# Editing a nanobody against 2-oxoglutarate ferredoxin oxidoreductase subunit delta

The target was bacterial 2-oxoglutarate ferredoxin oxidoreductase subunit delta: MAQVTFNEERCKGCELCVSVCPKKILRMADRFNSKGYRPAEISDQSQCIGCTFCARMCPDVVIEVYK

The starting nanobody, numbered sequentially rather than by an antibody scheme, was: DVQLVESGGGLVQAGGSLRLSCAASGFTDSDFYEYWGRQAPGKGREWVSGINDDGSEIYYASSVKGRFTISRDNAKNTLYLQMNNLKPEDTALYYCVKLSWDDDSYQIVWGQGTQVTVSS

This is the structural model for those sequences.
Amino acid sequence: MAQVTFNEERCKGCELCVSVCPKKILRMADRFNSKGYRPAEISDQSQCIGCTFCARMCPDVVIEVYK
Amino acid sequence: DVQLVESGGGLVQAGGSLRLSCAASGFTDSDFYEYWGRQAPGKGREWVSGINDDGSEIYYASSVKGRFTISRDNAKNTLYLQMNNLKPEDTALYYCVKLSWDDDSYQIVWGQGTQVTVSS
Repeated sequence: MAQVTFNEERCKGCELCVSVCPKKILRMADRFNSKGYRPAEISDQSQCIGCTFCARMCPDVVIEVYK
Repeated sequence: DVQLVESGGGLVQAGGSLRLSCAASGFTDSDFYEYWGRQAPGKGREWVSGINDDGSEIYYASSVKGRFTISRDNAKNTLYLQMNNLKPEDTALYYCVKLSWDDDSYQIVWGQGTQVTVSS
């Protein structure tokens, strides 16, 4: 089972990870980090297929995927 | 094996237009996304635009929205980026990337890039 984690303080709200997720389980949070951006979050960990696209494409190194 | 080869870069004056192409060689259509990225000298990578296999999902970075248009010709297996109203800050190496997956596997393939230079 893959687990996705987020370093919200690095996130600048670009939304790329939402667009690259094959299962469409990423979203931008309804809150702001300390720098004023809406960070990325995951809505349903159980649907993650472990592809790591979100982590590999993120330009700000926000996301890690653990198997 | 899939290869991606970009073309269409060059030198253009500000306000001008260019159309980039990314020809995929190889085969086996699975679910995929294709993206254009760019990297200017001394700067980090920036993801510019993306499109899925049937064109129903499209991504644009805010810096290019309204100026760039992504499209795909599935018969030619070719990805396009129409770049209008170009600015000097658009100067970069532009490359395409293909993200593909099925039930048991996933892969990312990178192109080598094509240089776009916008003079003021």

Every structure and outcome here was predicted by computer, with nothing measured in a lab.

## Around the target's Val20 and Phe53

In the first round, Y33W+S100W was predicted to loosen the binder's hold. The binder's Tyr33 had rested on target Val20, while its Ser100 only grazed target Phe53. The variant could not be placed reliably, so crowding by two bulky tryptophans was only a possible explanation. The starting design remained the baseline, the best design so far.

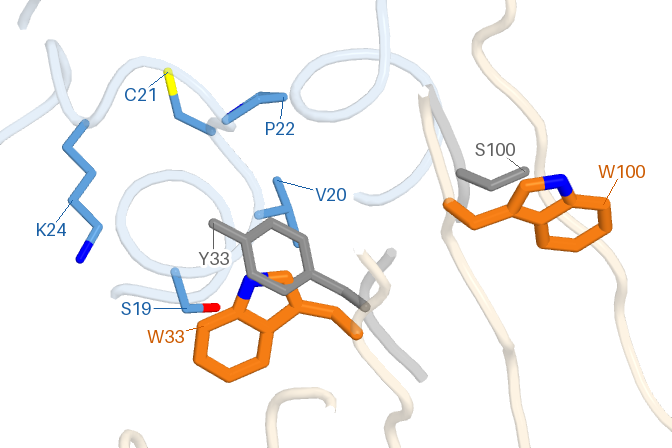
Y33W+S100W, with old side chains in gray and new ones in orange, near target Ser19, Val20 and Pro22 in blue. Here and below, any dashes link polar atoms that lie close in one sampled model; the text goes by what most predictions agree on, which may be fewer bonds.

Introducing D31Y+G50D sharply lowered predicted affinity. Neither binder residue had made a steady target contact, and the variant's placement was uncertain, so the contacts did not explain the loss.

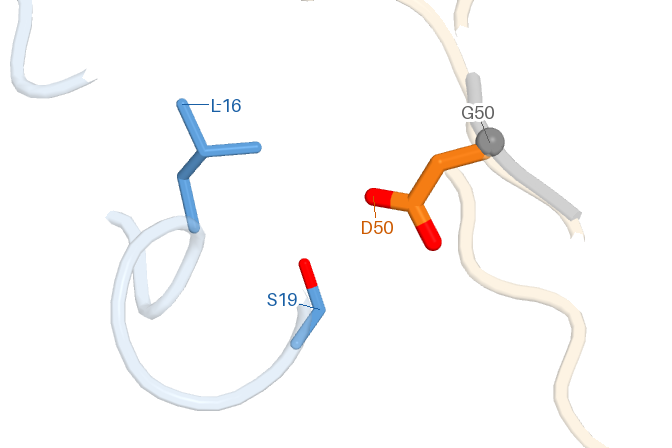
G50D, laid onto the earlier design's pose, near target Leu16 and Ser19.

The Y33R+Y106F variant performed far better than the baseline in the prediction. The binder's Arg33 kept the contact with target Val20 and added a hydrogen bond to the backbone of Ser19 beside it. The binder's Phe106 gave up tyrosine's hydrogen bond to target Gly50, but packed against Ile49 as well as Gly50, Cys51 and Phe53. Arginine's long reach and phenylalanine's greasier ring may both have helped, and the pair was carried forward.

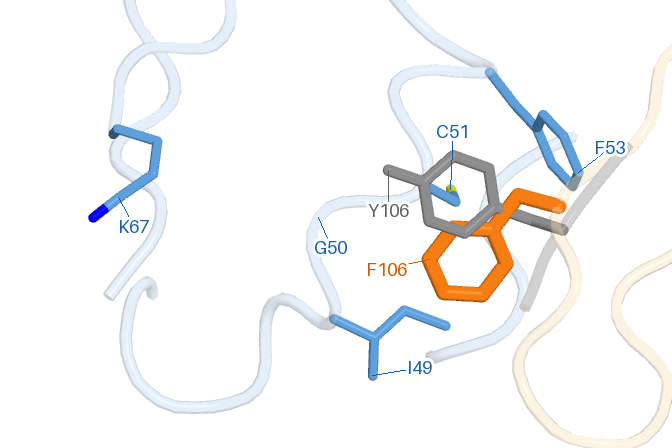
Y106F beside target Ile49, Gly50, Cys51 and Phe53.

## The target's Leu16 patch and the base of CDR3

Once Y59W+L99I was in the sequence, computed affinity was lower. Both new residues kept their predecessors' partners: target Cys14, Leu16 and Ser19 for Trp59, and target Val20, Phe53 and Met57 for Ile99. Elsewhere, the binder's Arg33 traded packing on Val20 for a backbone hydrogen bond, and its Val97 left Met57. A subtly poorer fit was plausible, but no clear cause emerged.

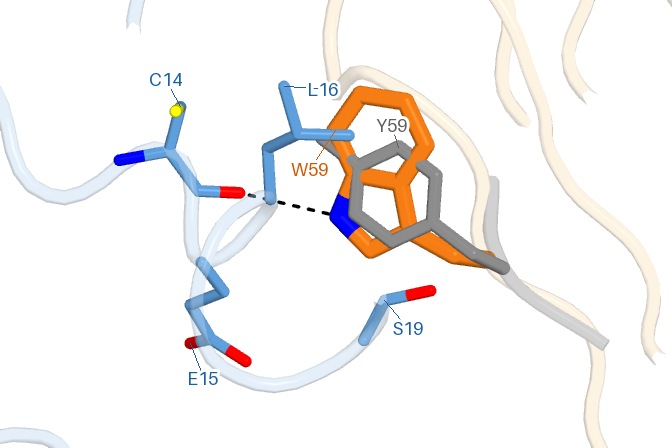
Y59W beside target Cys14, Glu15, Leu16 and Ser19.

The Y59H+L99G variant's predicted affinity decreased steeply, and no dependable binding pose emerged. Glycine removed the binder side chain that had lain against target Val20, Phe53 and Met57, probably leaving a hole. Histidine also offered a smaller, more polar ring to target Leu16.

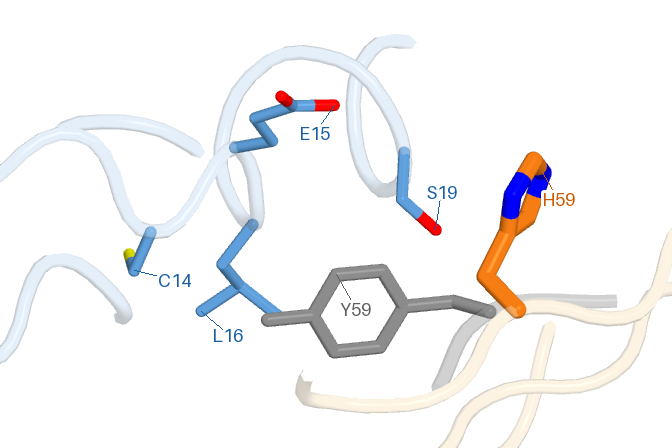
Y59H, laid onto the earlier design's pose, near target Cys14, Leu16 and Ser19.

## CDR1 and CDR3 around the target's Pro22 and Phe53

With F106Y+I108E present, the binder's modelled hold loosened greatly. Its Phe106 and Ile108 had both leaned on target Phe53, with Ile108 also against target Arg56. Glutamate might have paired with that arginine, but no trustworthy pose was found. Adding a charge and a hydroxyl to this largely nonpolar patch was probably costly.

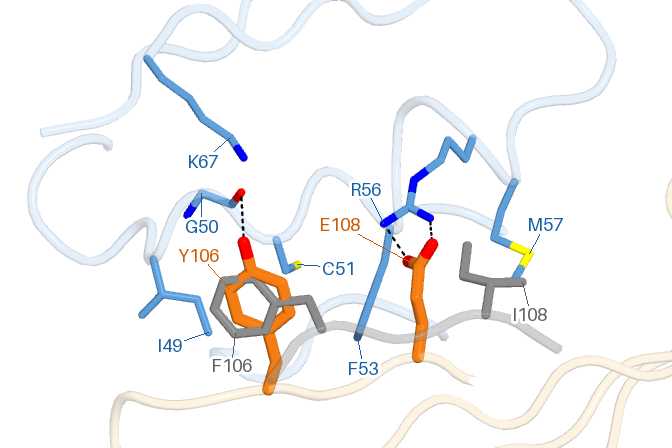
F106Y+I108E near target Ile49, Phe53, Arg56 and Met57.

Introducing R33Y+Q107E lowered predicted affinity by a wide margin. The binder's restored Tyr33 only brushed the target, without arginine's hydrogen bond to Ser19, and its Trp47 lost target Met57 and Pro59. Binder position 107 merely skimmed target Phe53 before and after. That pointed toward the missing arginine, although the new negative charge could also have contributed.

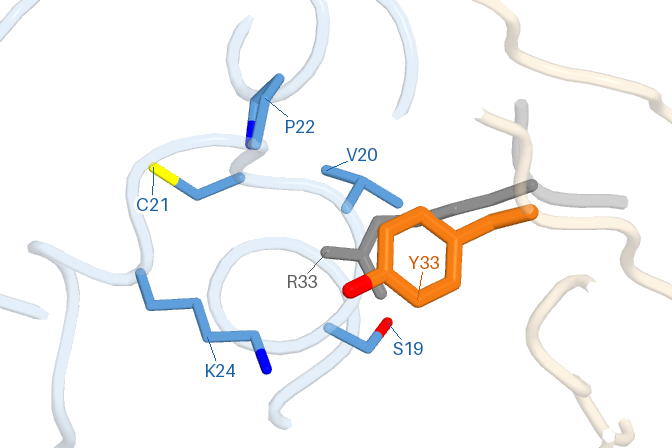
R33Y near target Ser19, Val20 and Lys24.

The S100T+W101L variant was predicted to outperform the baseline. The binder's Thr100 stayed peripheral, and its Leu101 kept target Pro22 while giving up Phe53. Meanwhile, the binder's Phe32 gained packing against target Val20, Pro22 and Phe53, suggesting that the bulky tryptophan had been keeping this ring out. Both edits joined the baseline.

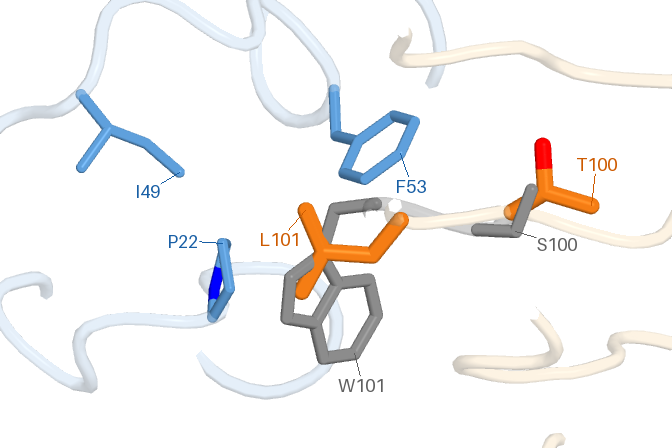
S100T+W101L near target Pro22, Ile49 and Phe53.

Once L99I+L101N was in place, expected affinity was much lower. The binder's Ile99 missed target Met57, its polar Asn101 lost Pro22, and its Phe32 came away from Val20 and Phe53. The hydrophobic cluster seemed to be unravelling. Binder Arg33 also ended up near target Lys24, another positive charge.

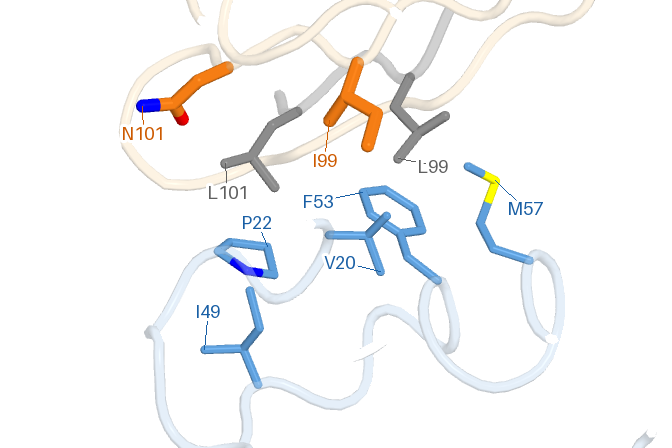
L99I+L101N near target Val20, Pro22, Phe53 and Met57.

The Y35N+L101M variant's computed affinity dropped sharply, leaving its position on the target uncertain. The binder's Leu101 had touched only target Pro22, whereas its Tyr35 had spanned Leu16, Ser19, Val20 and Met57 and hydrogen-bonded to Ser19. Small, polar asparagine could hardly cover that surface, making it the likelier cause.

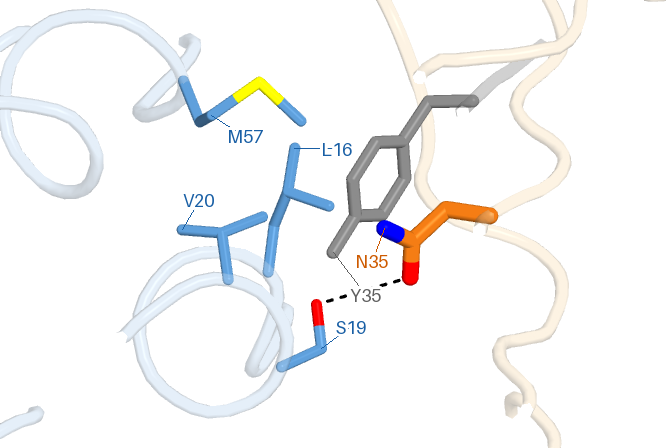
Y35N near target Leu16, Ser19, Val20 and Met57.

With R33T+L101W present, the predicted hold was far looser. The binder's short Thr33 made no lasting contact where arginine had reached the target's Ser19 backbone. Its Trp101 regained target Phe53, but its Phe32 lost Val20, Pro22 and Phe53, again suggesting that the two aromatic side chains competed for space.

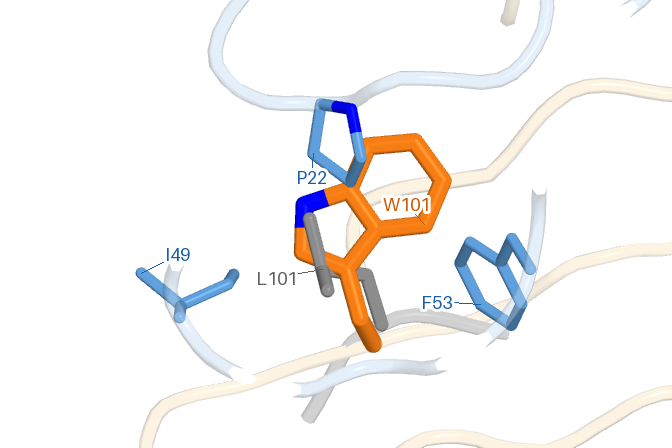
L101W near target Pro22, Ile49 and Phe53.

## CDR1 along the target's backbone

Introducing F32Y+Y35L kept predicted affinity about the same. The binder's Tyr32 preserved phenylalanine's packing and added hydrogen bonds to the backbone of target Val20 and Cys21. Its Leu35, however, retained only target Met57 from tyrosine's broad footprint. A gain and a loss may have cancelled, and the baseline stayed as it was.

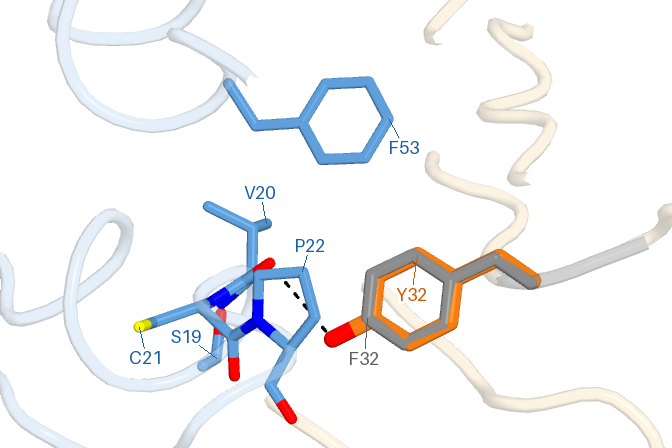
F32Y beside target Val20, Cys21, Pro22 and Phe53.

The F32Y+L101M variant did better than the baseline in the prediction. The binder's Tyr32 made the same backbone hydrogen bonds, this time with Tyr35 intact. Its Met101 reached target Phe53 as well as Pro22, perhaps because a slim, flexible chain could share that surface with the ring at 32. Both edits were carried forward, though their separate contributions were unknown.

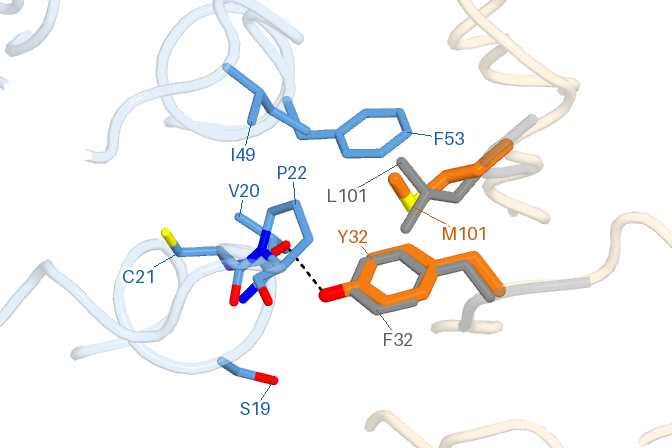
F32Y+L101M beside target Val20, Cys21, Pro22 and Phe53.

## The flanks at the target's Cys14 and Ile49

Once Y59W+V97S was in the sequence, modelled affinity was lower. The binder's Trp59 kept the hydrogen bond to target Cys14 but lost tyrosine's contact with Glu15. Its Ser97 no longer touched target Met57 as valine had. Thinner packing at either site could have accounted for the decline.

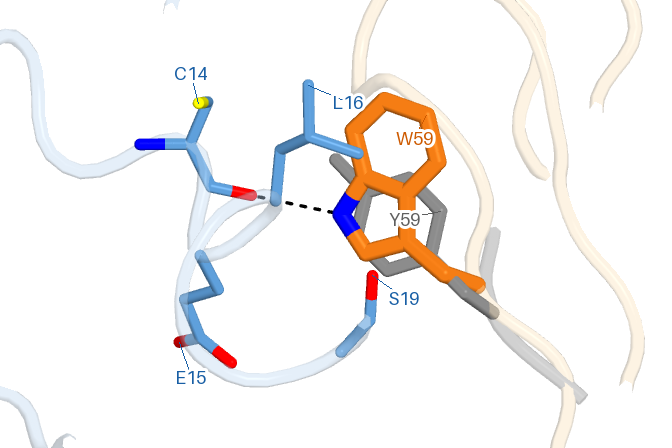
Y59W near target Cys14, Glu15, Leu16 and Ser19.

The Y32F+F106Y variant's predicted affinity decreased. Without the hydroxyl, the binder's Phe32 lost the hydrogen bonds to target Val20 and Cys21, along with its packing against Val20. Its Tyr106 kept all of phenylalanine's contacts, so the visible loss lay at position 32, though neither edit was tested alone.

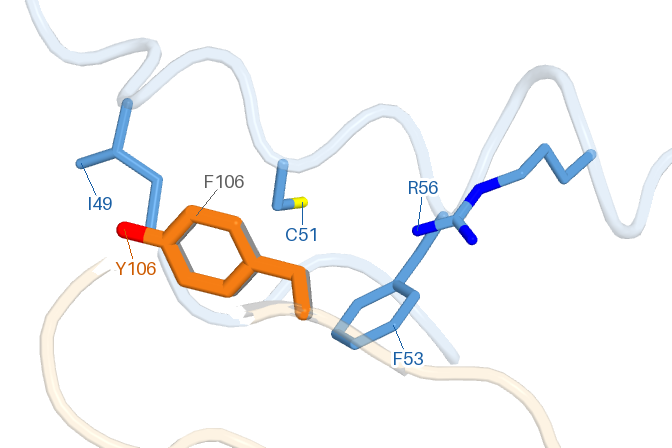
F106Y beside target Ile49, Cys51, Phe53 and Arg56.

With R33L+F106Y present, the computed hold weakened greatly. The binder's Tyr106 again matched the old contacts, while its Leu33 lay against target Val20 without arginine's bond to Ser19. The binder's Tyr35 and Tyr59 also lost their hydrogen bonds to the target backbone, hinting that arginine had helped seat that whole side of the interface.

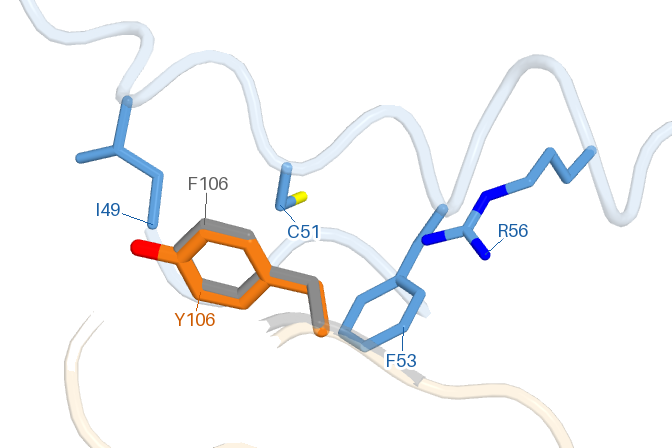
F106Y near target Ile49, Cys51, Phe53 and Arg56.

## Side chains over the target's helices

Introducing Y35K+I108Y cut predicted affinity severely and left no credible pose. Lysine put a charge where the binder's Tyr35 had covered target Leu16, Val20 and Met57, and burying an unpaired charge is expensive. Tyrosine may also have been too large for isoleucine's place against target Phe53, Arg56 and Met57.

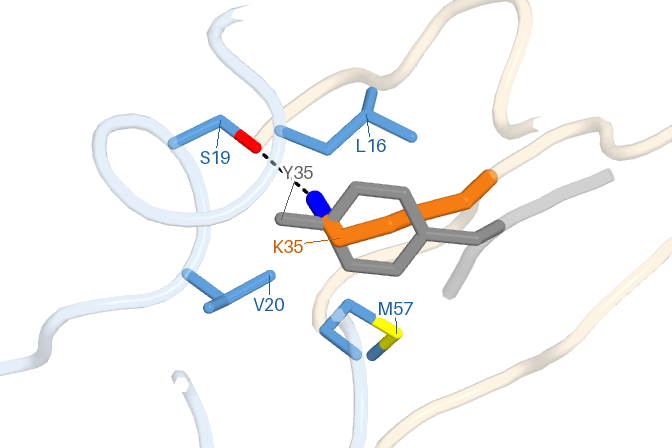
Y35K near target Leu16, Ser19, Val20 and Met57.

The Y32W+R33Y variant was predicted to perform far worse than the baseline. The binder's Trp32 packed broadly but lost the hydrogen bond to target Cys21. Its Tyr33 bonded to the side chain of target Ser19 instead of the backbone, while its Tyr35 lost Ser19 entirely. The new ring may have displaced a better-placed partner.

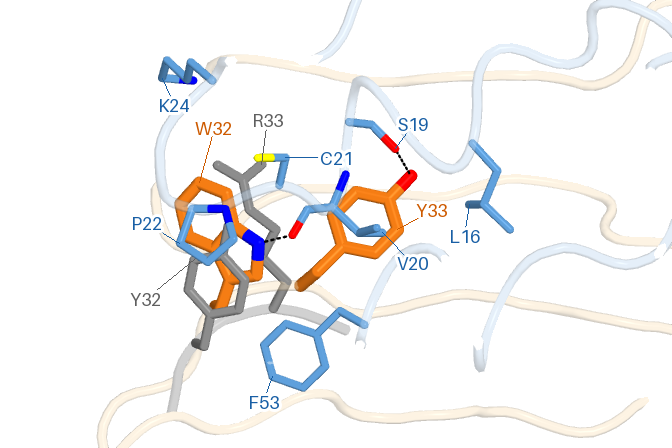
Y32W+R33Y near target Ser19, Val20, Cys21 and Pro22.

## The whole interface

The best design came from the F32Y+L101M round. It carried F32Y+Y33R+S100T+W101M+Y106F relative to the start and was predicted to bind far better.

Its sequence was: DVQLVESGGGLVQAGGSLRLSCAASGFTDSDYREYWGRQAPGKGREWVSGINDDGSEIYYASSVKGRFTISRDNAKNTLYLQMNNLKPEDTALYYCVKLTMDDDSFQIVWGQGTQVTVSS

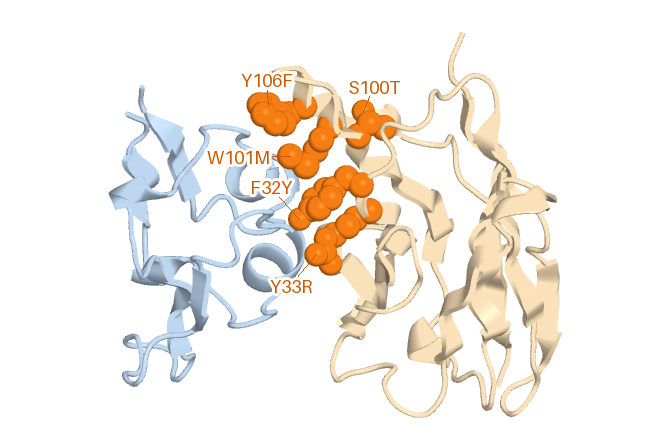
The final complex, with the target in pale blue, the binder in pale orange and the side chains that differ from the start as orange spheres.

The predictions favored a binder that covered the target's hydrophobic surface and hydrogen-bonded to the backbone beside it. In the binder's CDR1, that meant Tyr32, Arg33 and Tyr35, whose polar tips engaged the target from Ser19 to Cys21. The binder's Tyr59 and Trp47 both lay against target Leu16, and its Glu57 formed a salt bridge with target Lys24, although positions 47 and 57 were never varied.

In CDR3, the predictions favored nonpolar side chains: the binder's Val97, Leu99, Met101, Phe106 and Ile108, gathered around target Pro22, Phe53 and Met57. Because edits came in pairs, each preference remained an inference. The changes to avoid appeared to be replacing the binder's Arg33, putting small polar or charged residues at 35 or in the CDR3 cluster, disturbing Leu99, and adding tryptophan where a smaller side chain already fitted.